Student: An arginine stands out at this site, a charged residue between a methionine and a phenylalanine on one strand. The target is a helix-turn-helix transcriptional regulator from Oxalobacteraceae: MPRTSSPSAQTLREHYREQQANTARLRLLHEAGQALAAREAATALDAMLGFALAFSAFDCGSVLAGDNGALRVQAARGEVLPAGMRFPAQGALAAGLKDEAGVLVRRNSVSQMLLPAGAMAGIELLFPLRSAGRALGVLQLASRRPLPVPGEADLAALSTLASMLASALPQGAARPAVPAAQSAKLLTPLTPREREVLGLLPHGLTNADIALRLGIAPGTVKVHVERIIHKFGLADRTQVAARAVELGFGHSGATNP

The starting design is a 93-residue minibinder: SAEVDDRMEKANFAIWDLIEELDKVFTPGDEEILALMERASQLKADMVKALQADLSDEEKRAFLAKFKAGVQSILDDYEALRGKPVARDYSGL

Folding the sequences together gives this model.
């Protein structure tokens, strides 16, 4: 079908590529959600880092947790500072720990994380690991190659992954995400079924998976997701998943101690 | 031992901090400060390798003595260049 010789063939190829990209983003969040649900925190952080690198095609990366004015490497892949290492929060990494920080994009710059020390990154992305409006750490992705900055939808997916990582950090498990009264206010517009769907979105489940868990049709799940997006005033499912993590959904081990 | 490991961590934090202090005074074209920063970066690389290695306490102590001498050399050269020491105190290494 999309291999024909008309102007509409170009439009169909563009649509097909967009659908594949959306599928890849959903698979990233699905795999991350499964890792959070099925693995201990340290193993989940490492697996999720691996998924982020495979998704972005970046060469190396790290998950960094804030620790009283320092950072600790919780997971590392590629030629970066090794897991377990601590160092003071400084420079671009400290900027990523500010509560208002967004994604930091650095090009042709010396990386604080790459090895050997002083190595240049063609591109480095720093995503705050945010929960309840507070930055608890940084997801660092880097390449020595001058790769293009990921598109807006890909950056949003990676930012959602970063919010999921925040829930698995050592401090995230013990911390109140959002005060109960504030959470109740934010959830008030949602029906009980919409709240159930919301709670499953951080796990990266497909509509079919959510439908199976809730005993309803996948089309009904799609409608619920669209309604949640509208009621929260957000752009897409990925942003809703990030909001759910901020509200305390999606924690590993579904804790009820 | 916990004592030697604590000294390793303090030395690691010190070299990170020293690099940041040198960066605060660096301006483009200042080849002398750039050279100090390159030496400090090498010490940071040496520390990273040491932290990844399975070193004995004796090997860690030998490393720390050499590392401290490297840091002191940078501090002395900085003071010779600027007429005053780096603003942060590193004598506790």
């Amino acid at each position: 079908m999309p291999r024909t010789s008309s102007p509409s063939a170009q439009t169909l190829r563009e649509h097909y590529r967009e659908q594949q990209a959306n599928t890849a983003r959903l698979r990233l969040l699905h795999e991350a959600g499964q890792a959070l649900a099925a693995r201990e925190a340290a193993t989940a952080l490492d697996a999720m880092l691996g998924f982020a690198l495979a998704f972005s095609a970046f060469d190396c990366g790290s998950v960094l947790a804030g620790d009283n004015g320092a950072l600790r490497v919780q997971a590392a892949r590629g030629e970066v500072l090794p897991a377990g290492m601590r160092f003071p929060a400084q420079g671009a990494l400290a900027a990523g720990l500010k509560d208002e920080a967004g994604v930091l994009v650095r090009r042709n710059s010396v990386s604080q994380m790459l090895l050997p020390a002083g190595a240049m990154a063609g591109i480095e992305l720093l995503f705050p690991l945010r929960s309840a409006g507070r930055a608890l750490g940084v997801l660092q992705l880097a390449s020595r190659r001058p790769l293009p900055v990921p598109g807006e939808a890909d950056l949003a997916a990676l930012s959602t992954l970063a919010s999921m990582l925040a829930s698995a950090l050592p401090q995230g498990a013990a911390r109140p995400a959002v005060p109960a009264a504030q959470s109740a206010k934010l959830l008030t517009p949602l029906t009980p079924r919409e709240r159930e769907v919301l709670g499953l979105l951080p796990h990266g489940l497909t509509n079919a998976d959510i439908a199976l868990r809730l005993g309803i049709a996948p089309g009904t799940v799609k409608v619920h997701v669209e309604r949640i997006i509208h009621k929260f005033g957000l752009a897409d499912r990925t942003q809703v998943a990030a909001r759910a993590v901020e509200l305390g959904f999606g924690h590993s081990g579904a804790t009820n101690p | 031992s916990a004592e030697v490991d604590d000294r390793m961590e303090k030395a690691n934090f010190a070299i990170w901090d020293l690099i940041e202090e040198l960066d605060k005074v660096f301006t483009p074209g200042d080849e002398e400060i750039l050279a100090l920063m390159e030496r400090a970066s090498q010490l940071k690389a040496d520390m990273v390798k040491a932290l990844q290695a399975d070193l004995s306490d004796e090997e860690k102590r030998a490393f720390l003595a050499k590392f401290k001498a490297g840091v002191q050399s940078i501090l002395d050269d900085y003071e010779a260049l600027r007429g005053k020491p780096v603003a942060r105190d590193y004598s506790g290494l």

How are its variants judged?

Tutor: Each is compared with the incumbent, the best design so far. All structures and outcomes here come from computed predictions, not from measurements of affinity.

Student: What happens with tryptophan in place of Phe13? On the binder's first helix, that phenylalanine rests against the target's Ala70, Arg86, Phe87 and Pro88.

Tutor: The variant is far inferior by the score. It has no reliable predicted pose, perhaps because the double ring is too bulky for that spot.

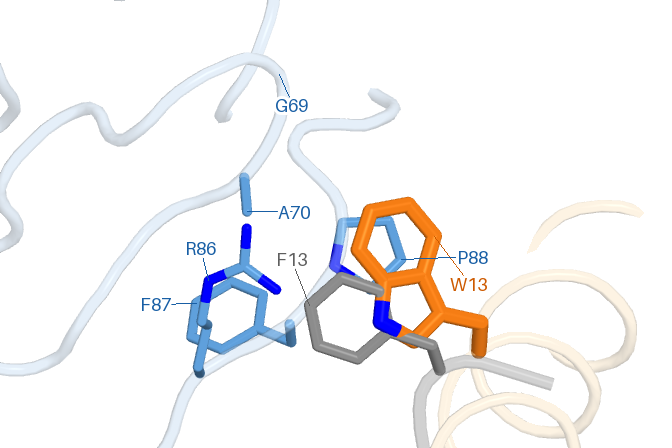
Tryptophan (orange) in place of binder Phe13 (gray), with target Ala70, Arg86, Phe87 and Pro88 in blue. In every panel, a dashed line is a polar contact in that particular model; the text follows the consensus of the predictions, so the two can differ.

Student: And leucine in place of Phe13, with tyrosine in place of Ala45, a second-helix residue that grazes target Ala117?

Tutor: That is also far inferior by the score, and the binder cannot be placed with confidence. Leucine may lack the necessary flat surface, or the tyrosine may crowd the target's loop.

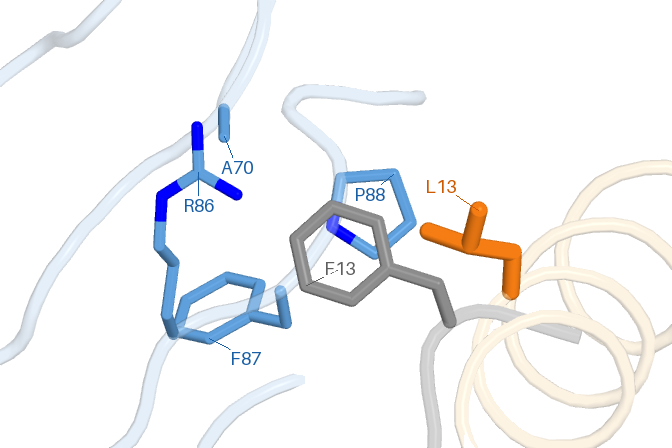
Leucine in place of binder Phe13, near target Ala70, Arg86, Phe87 and Pro88.

Student: What about aspartate in place of Phe13, plus tyrosine in place of Gln52, which meets target Pro82 from the second helix?

Tutor: By the score it is far inferior, with no dependable pose. Burying a charge against nonpolar residues is probably costly, though the tyrosine could share the blame.

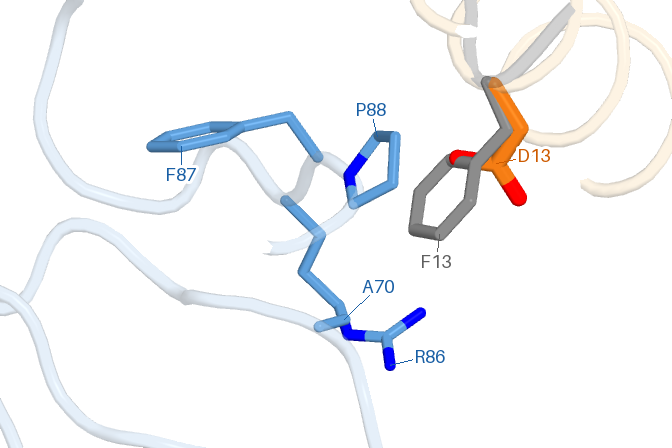
Aspartate in place of binder Phe13, overlaid on the earlier pose beside target Ala70, Arg86, Phe87 and Pro88.

Student: Binder Glu20 touches target Gln90, and binder Val48 nestles among target Leu81, Met85 and Leu115. How do aspartate in place of Glu20 and methionine in place of Val48 fare?

Tutor: The pair is inferior by the score. Its placement is uncertain, so I can only suggest that methionine overfills the hydrophobic patch or that aspartate suits the helix less.

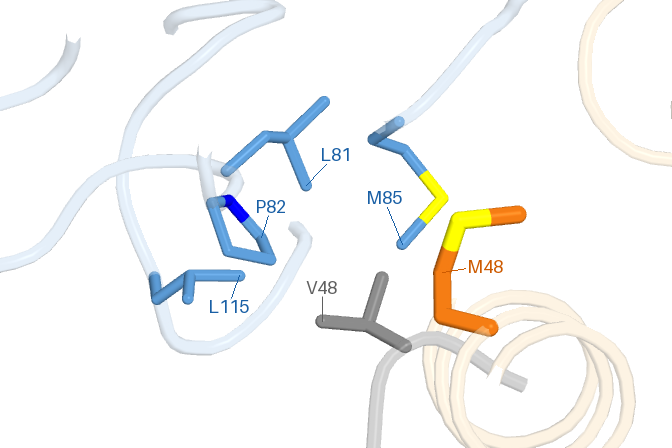
Methionine in place of binder Val48, with target Leu81, Pro82, Met85 and Leu115.

Student: Suppose we have histidine in place of Trp16, which lies on the first helix against target Leu81, Phe87, Pro88 and Gln112?

Tutor: This variant is far superior by the score and becomes the incumbent. Histidine keeps those neighbours and hydrogen-bonds to Gln112. The pose shifts: binder Met37 reaches target Val110, while binder Lys44 leaves target Ala117 and gains a hydrogen bond to the backbone of target Leu114. The smaller ring plausibly lets both helices settle better.

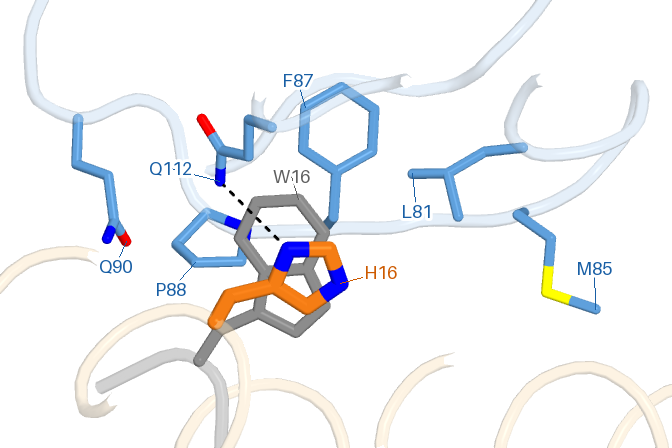
Histidine in place of binder Trp16, among target Leu81, Phe87, Pro88 and Gln112.

Student: On the same helix, what of arginine in place of Asp6 and tyrosine in place of Asp17? Asp6 has no lasting target contact, and Asp17 only brushes target Gln90.

Tutor: Together they are superior by the score, and both are carried forward. Tyr17 lies against target Pro88, Gln90 and Arg213, Arg6 still finds no steady partner, and binder His16 loses target Leu81. Either the added packing or the removal of negative charge might help.

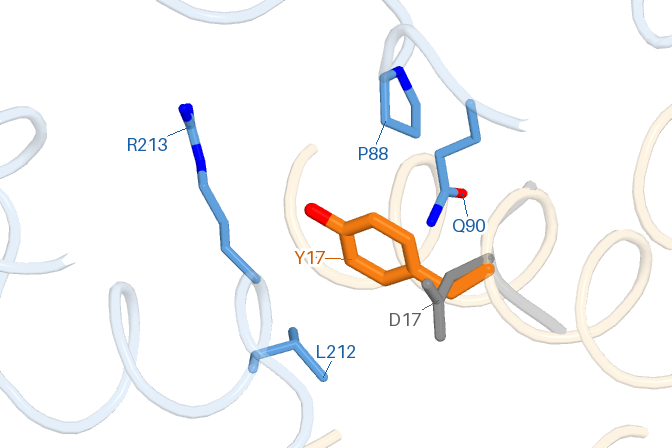
Tyrosine in place of binder Asp17, with the old binder overlaid on the new pose near target Pro88, Gln90 and Arg213.

Student: Take tyrosine in place of Phe13, with proline in place of Arg88. That binder loop arginine touches target Gly215 and hydrogen-bonds to the backbone of target Leu212 and Arg213.

Tutor: The result is far inferior by the score, and no trustworthy pose emerges. The extra hydroxyl may not fit where phenylalanine sits, and proline cannot supply arginine's hydrogen bonds. Either could be responsible.

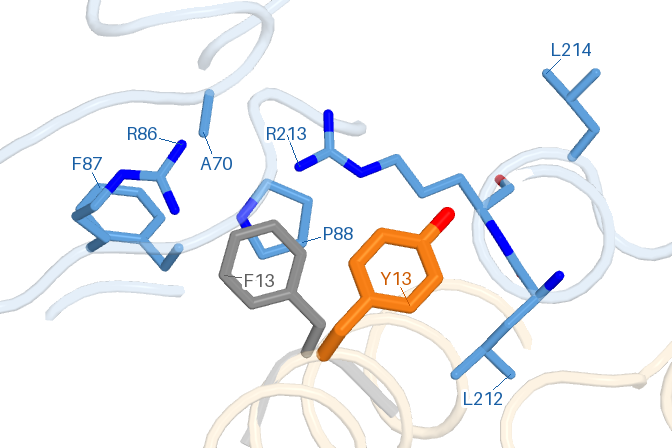
Tyrosine in place of binder Phe13, overlaid on the earlier pose near target Ala70, Arg86, Phe87 and Pro88.

Student: How about valine in place of Ser41, which skims target Pro116 and Ala119 from the second helix?

Tutor: It is inferior by the score. Valine does sit against Ala119, so the contacts don't explain the loss. A small polar residue may simply suit this loop better.

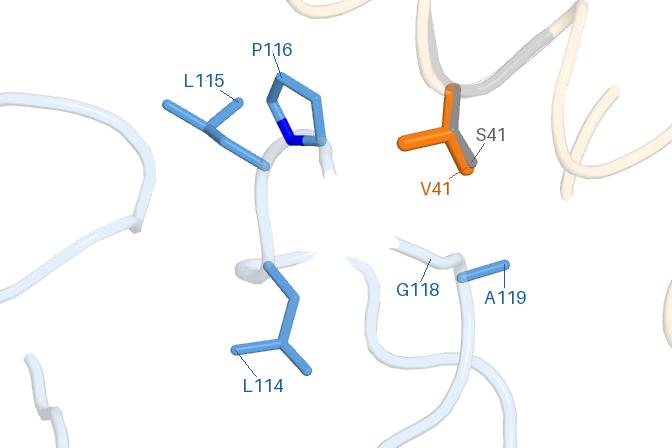
Valine in place of binder Ser41, with the old binder overlaid on the new pose beside target Pro116 and Ala119.

Student: Binder His16 touches target Phe87 and Pro88 and hydrogen-bonds to Gln112, while binder Lys44 bonds to the target backbone at Gln112 and Leu114. What follows from valine in place of His16 and arginine in place of Lys44?

Tutor: A variant that is far inferior by the score. Val16 retains only Pro88. Arg44 keeps the Gln112 bond and touches target Ala117, but loses the Leu114 bond. Both anchors appear weakened, though their effects can't be separated.

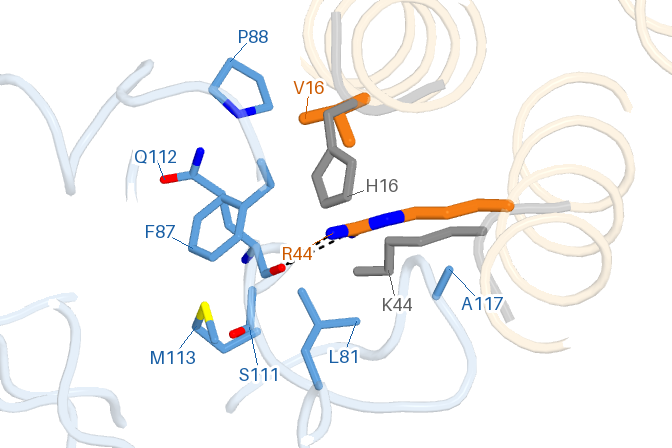
Valine in place of binder His16 and arginine in place of Lys44, with target Phe87, Pro88, Gln112 and Ala117.

Student: And glutamate in place of Tyr17, whose ring lies along target Pro88, Gln90 and Arg213?

Tutor: It is about level by the score, so the incumbent stays. Glu17 hardly reaches Pro88 and Gln90, while binder His16 regains target Leu81. Tyrosine's packing therefore seems dispensable, and the earlier gain may owe something to Arg6 or to removing Asp17.

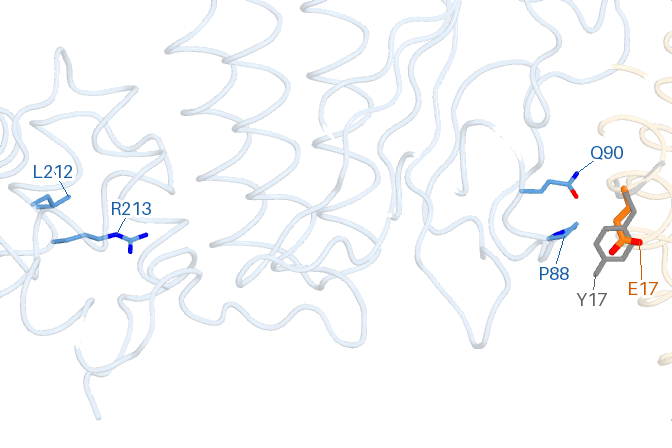
Glutamate in place of binder Tyr17, near target Pro88, Gln90 and Arg213.

Student: What about leucine in place of Tyr17, with tyrosine in place of Glu20, its fellow contact with target Gln90?

Tutor: By the score, that combination is far inferior. Leu17 keeps target Pro88 and Gln90 but loses Arg213, and Tyr20 covers target Gln90 and Gly91. These contacts leave the drop unexplained, since Glu17 also loses Arg213 without harm.

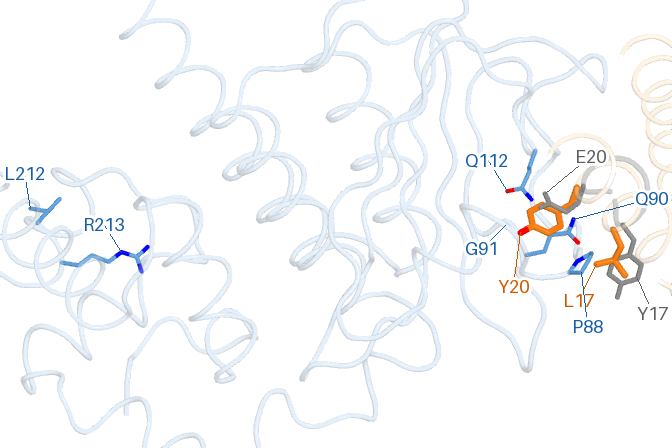
Leucine in place of binder Tyr17 and tyrosine in place of Glu20, with target Pro88, Gln90, Gly91 and Arg213.

Student: How does asparagine in place of Glu20 do alone, beside that same glutamine?

Tutor: The score is essentially unchanged, and the mutation is not kept. Asn20 still touches target Gln90, and binder Phe26 picks up target Met120. A negative charge seems unnecessary here.

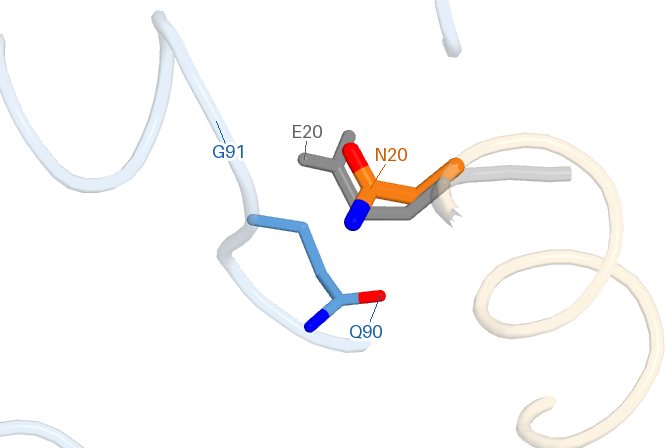
Asparagine in place of binder Glu20, beside target Gln90 and Gly91.

Student: Consider phenylalanine in place of His16 and arginine in place of Tyr17. Both old residues touch target Pro88, and the histidine bonds to target Gln112.

Tutor: This roughly ties by the score, leaving the incumbent in place. Phe16 gives up the hydrogen bond but contacts target Leu81, Met85, Phe87 and Pro88. Arg17 touches only Pro88, and binder Leu51 loses Met85. Broader hydrophobic packing may offset the losses.

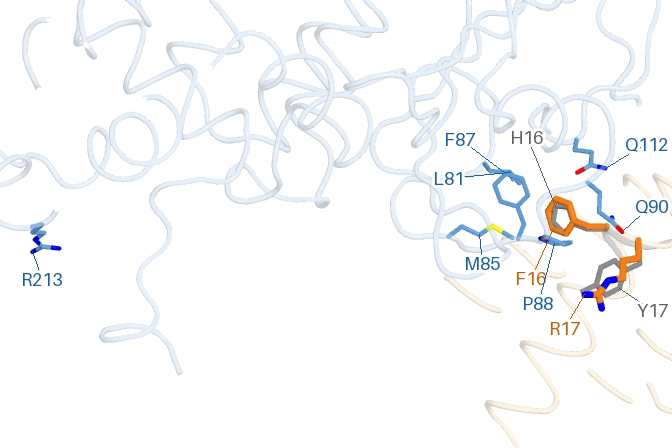
Phenylalanine in place of binder His16 and arginine in place of Tyr17, with target Leu81, Met85, Phe87 and Pro88.

Student: And tyrosine in place of Glu20, next to target Gln90, with isoleucine in place of Met37, which leans on target Val110 from the second helix?

Tutor: The variant is superior by the score and takes over as incumbent. Tyr20 covers target Gln90 and Gly91, and Ile37 keeps Val110. Binder Phe26 and Leu34 now meet target Met120, and binder Glu38 hydrogen-bonds to the backbone of target Ala119. The wider interface probably helps, but neither mutation can be credited alone. Tyr20's earlier poor showing may thus reflect its pairing with Leu17.

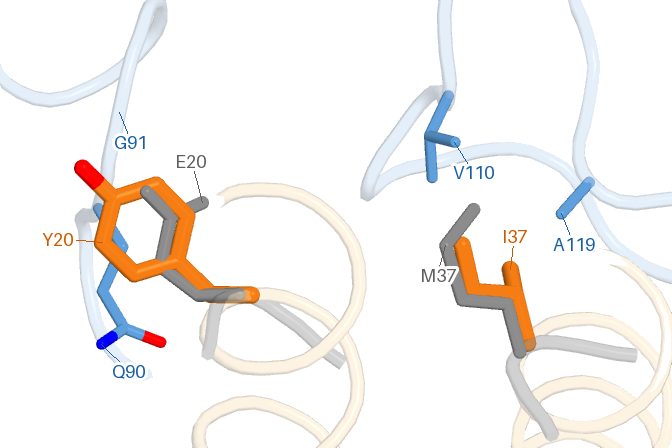
Tyrosine in place of binder Glu20 and isoleucine in place of Met37, with target Gln90, Gly91, Val110 and Ala119.

Student: Which design is best overall?

Tutor: That incumbent, carrying Arg6, His16, Tyr17, Tyr20 and Ile37. It is far superior to the start by the score, and its interface is confidently predicted: SAEVDRRMEKANFAIHYLIYELDKVFTPGDEEILALIERASQLKADMVKALQADLSDEEKRAFLAKFKAGVQSILDDYEALRGKPVARDYSGL

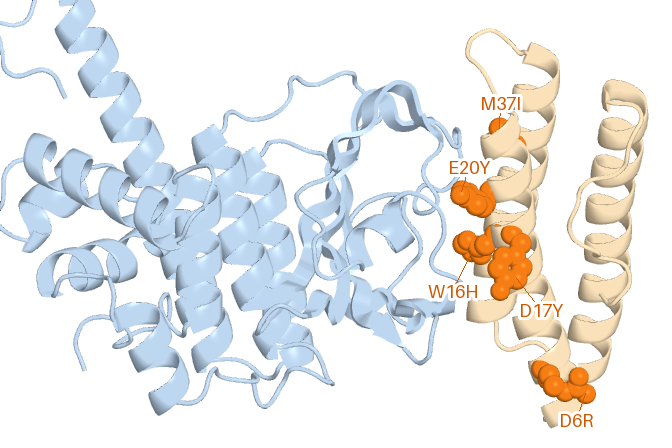
The whole final complex, with the target pale blue, the binder pale orange and side chains that differ from the start as orange spheres.

Student: So what does this target want from a binder?

Tutor: On the first helix, the predictions favor phenylalanine at position 13, against target Ala70 and Arg86 through Pro88. Every variant replacing it fares far worse, although only tryptophan is tested alone. They favor a single ring at 16, with histidine the best supported. Positions 17 and 20 carry tyrosines but tolerate glutamate and asparagine, respectively. Binder Glu9 and Asn12, never varied, hold target Arg86 through a salt bridge and a backbone hydrogen bond.

On the second helix, they favor lysine at 44 to bond with the target's loop backbone, serine at 41, and aliphatic residues at 34, 37, 48 and 51 facing target Met120, Val110, Leu115 and Met85. They argue against tryptophan at 13 or 16 and valine at 41. Less certainly, because the evidence comes from paired mutations, they also disfavor valine at 16, leucine at 17, arginine at 44 and methionine at 48.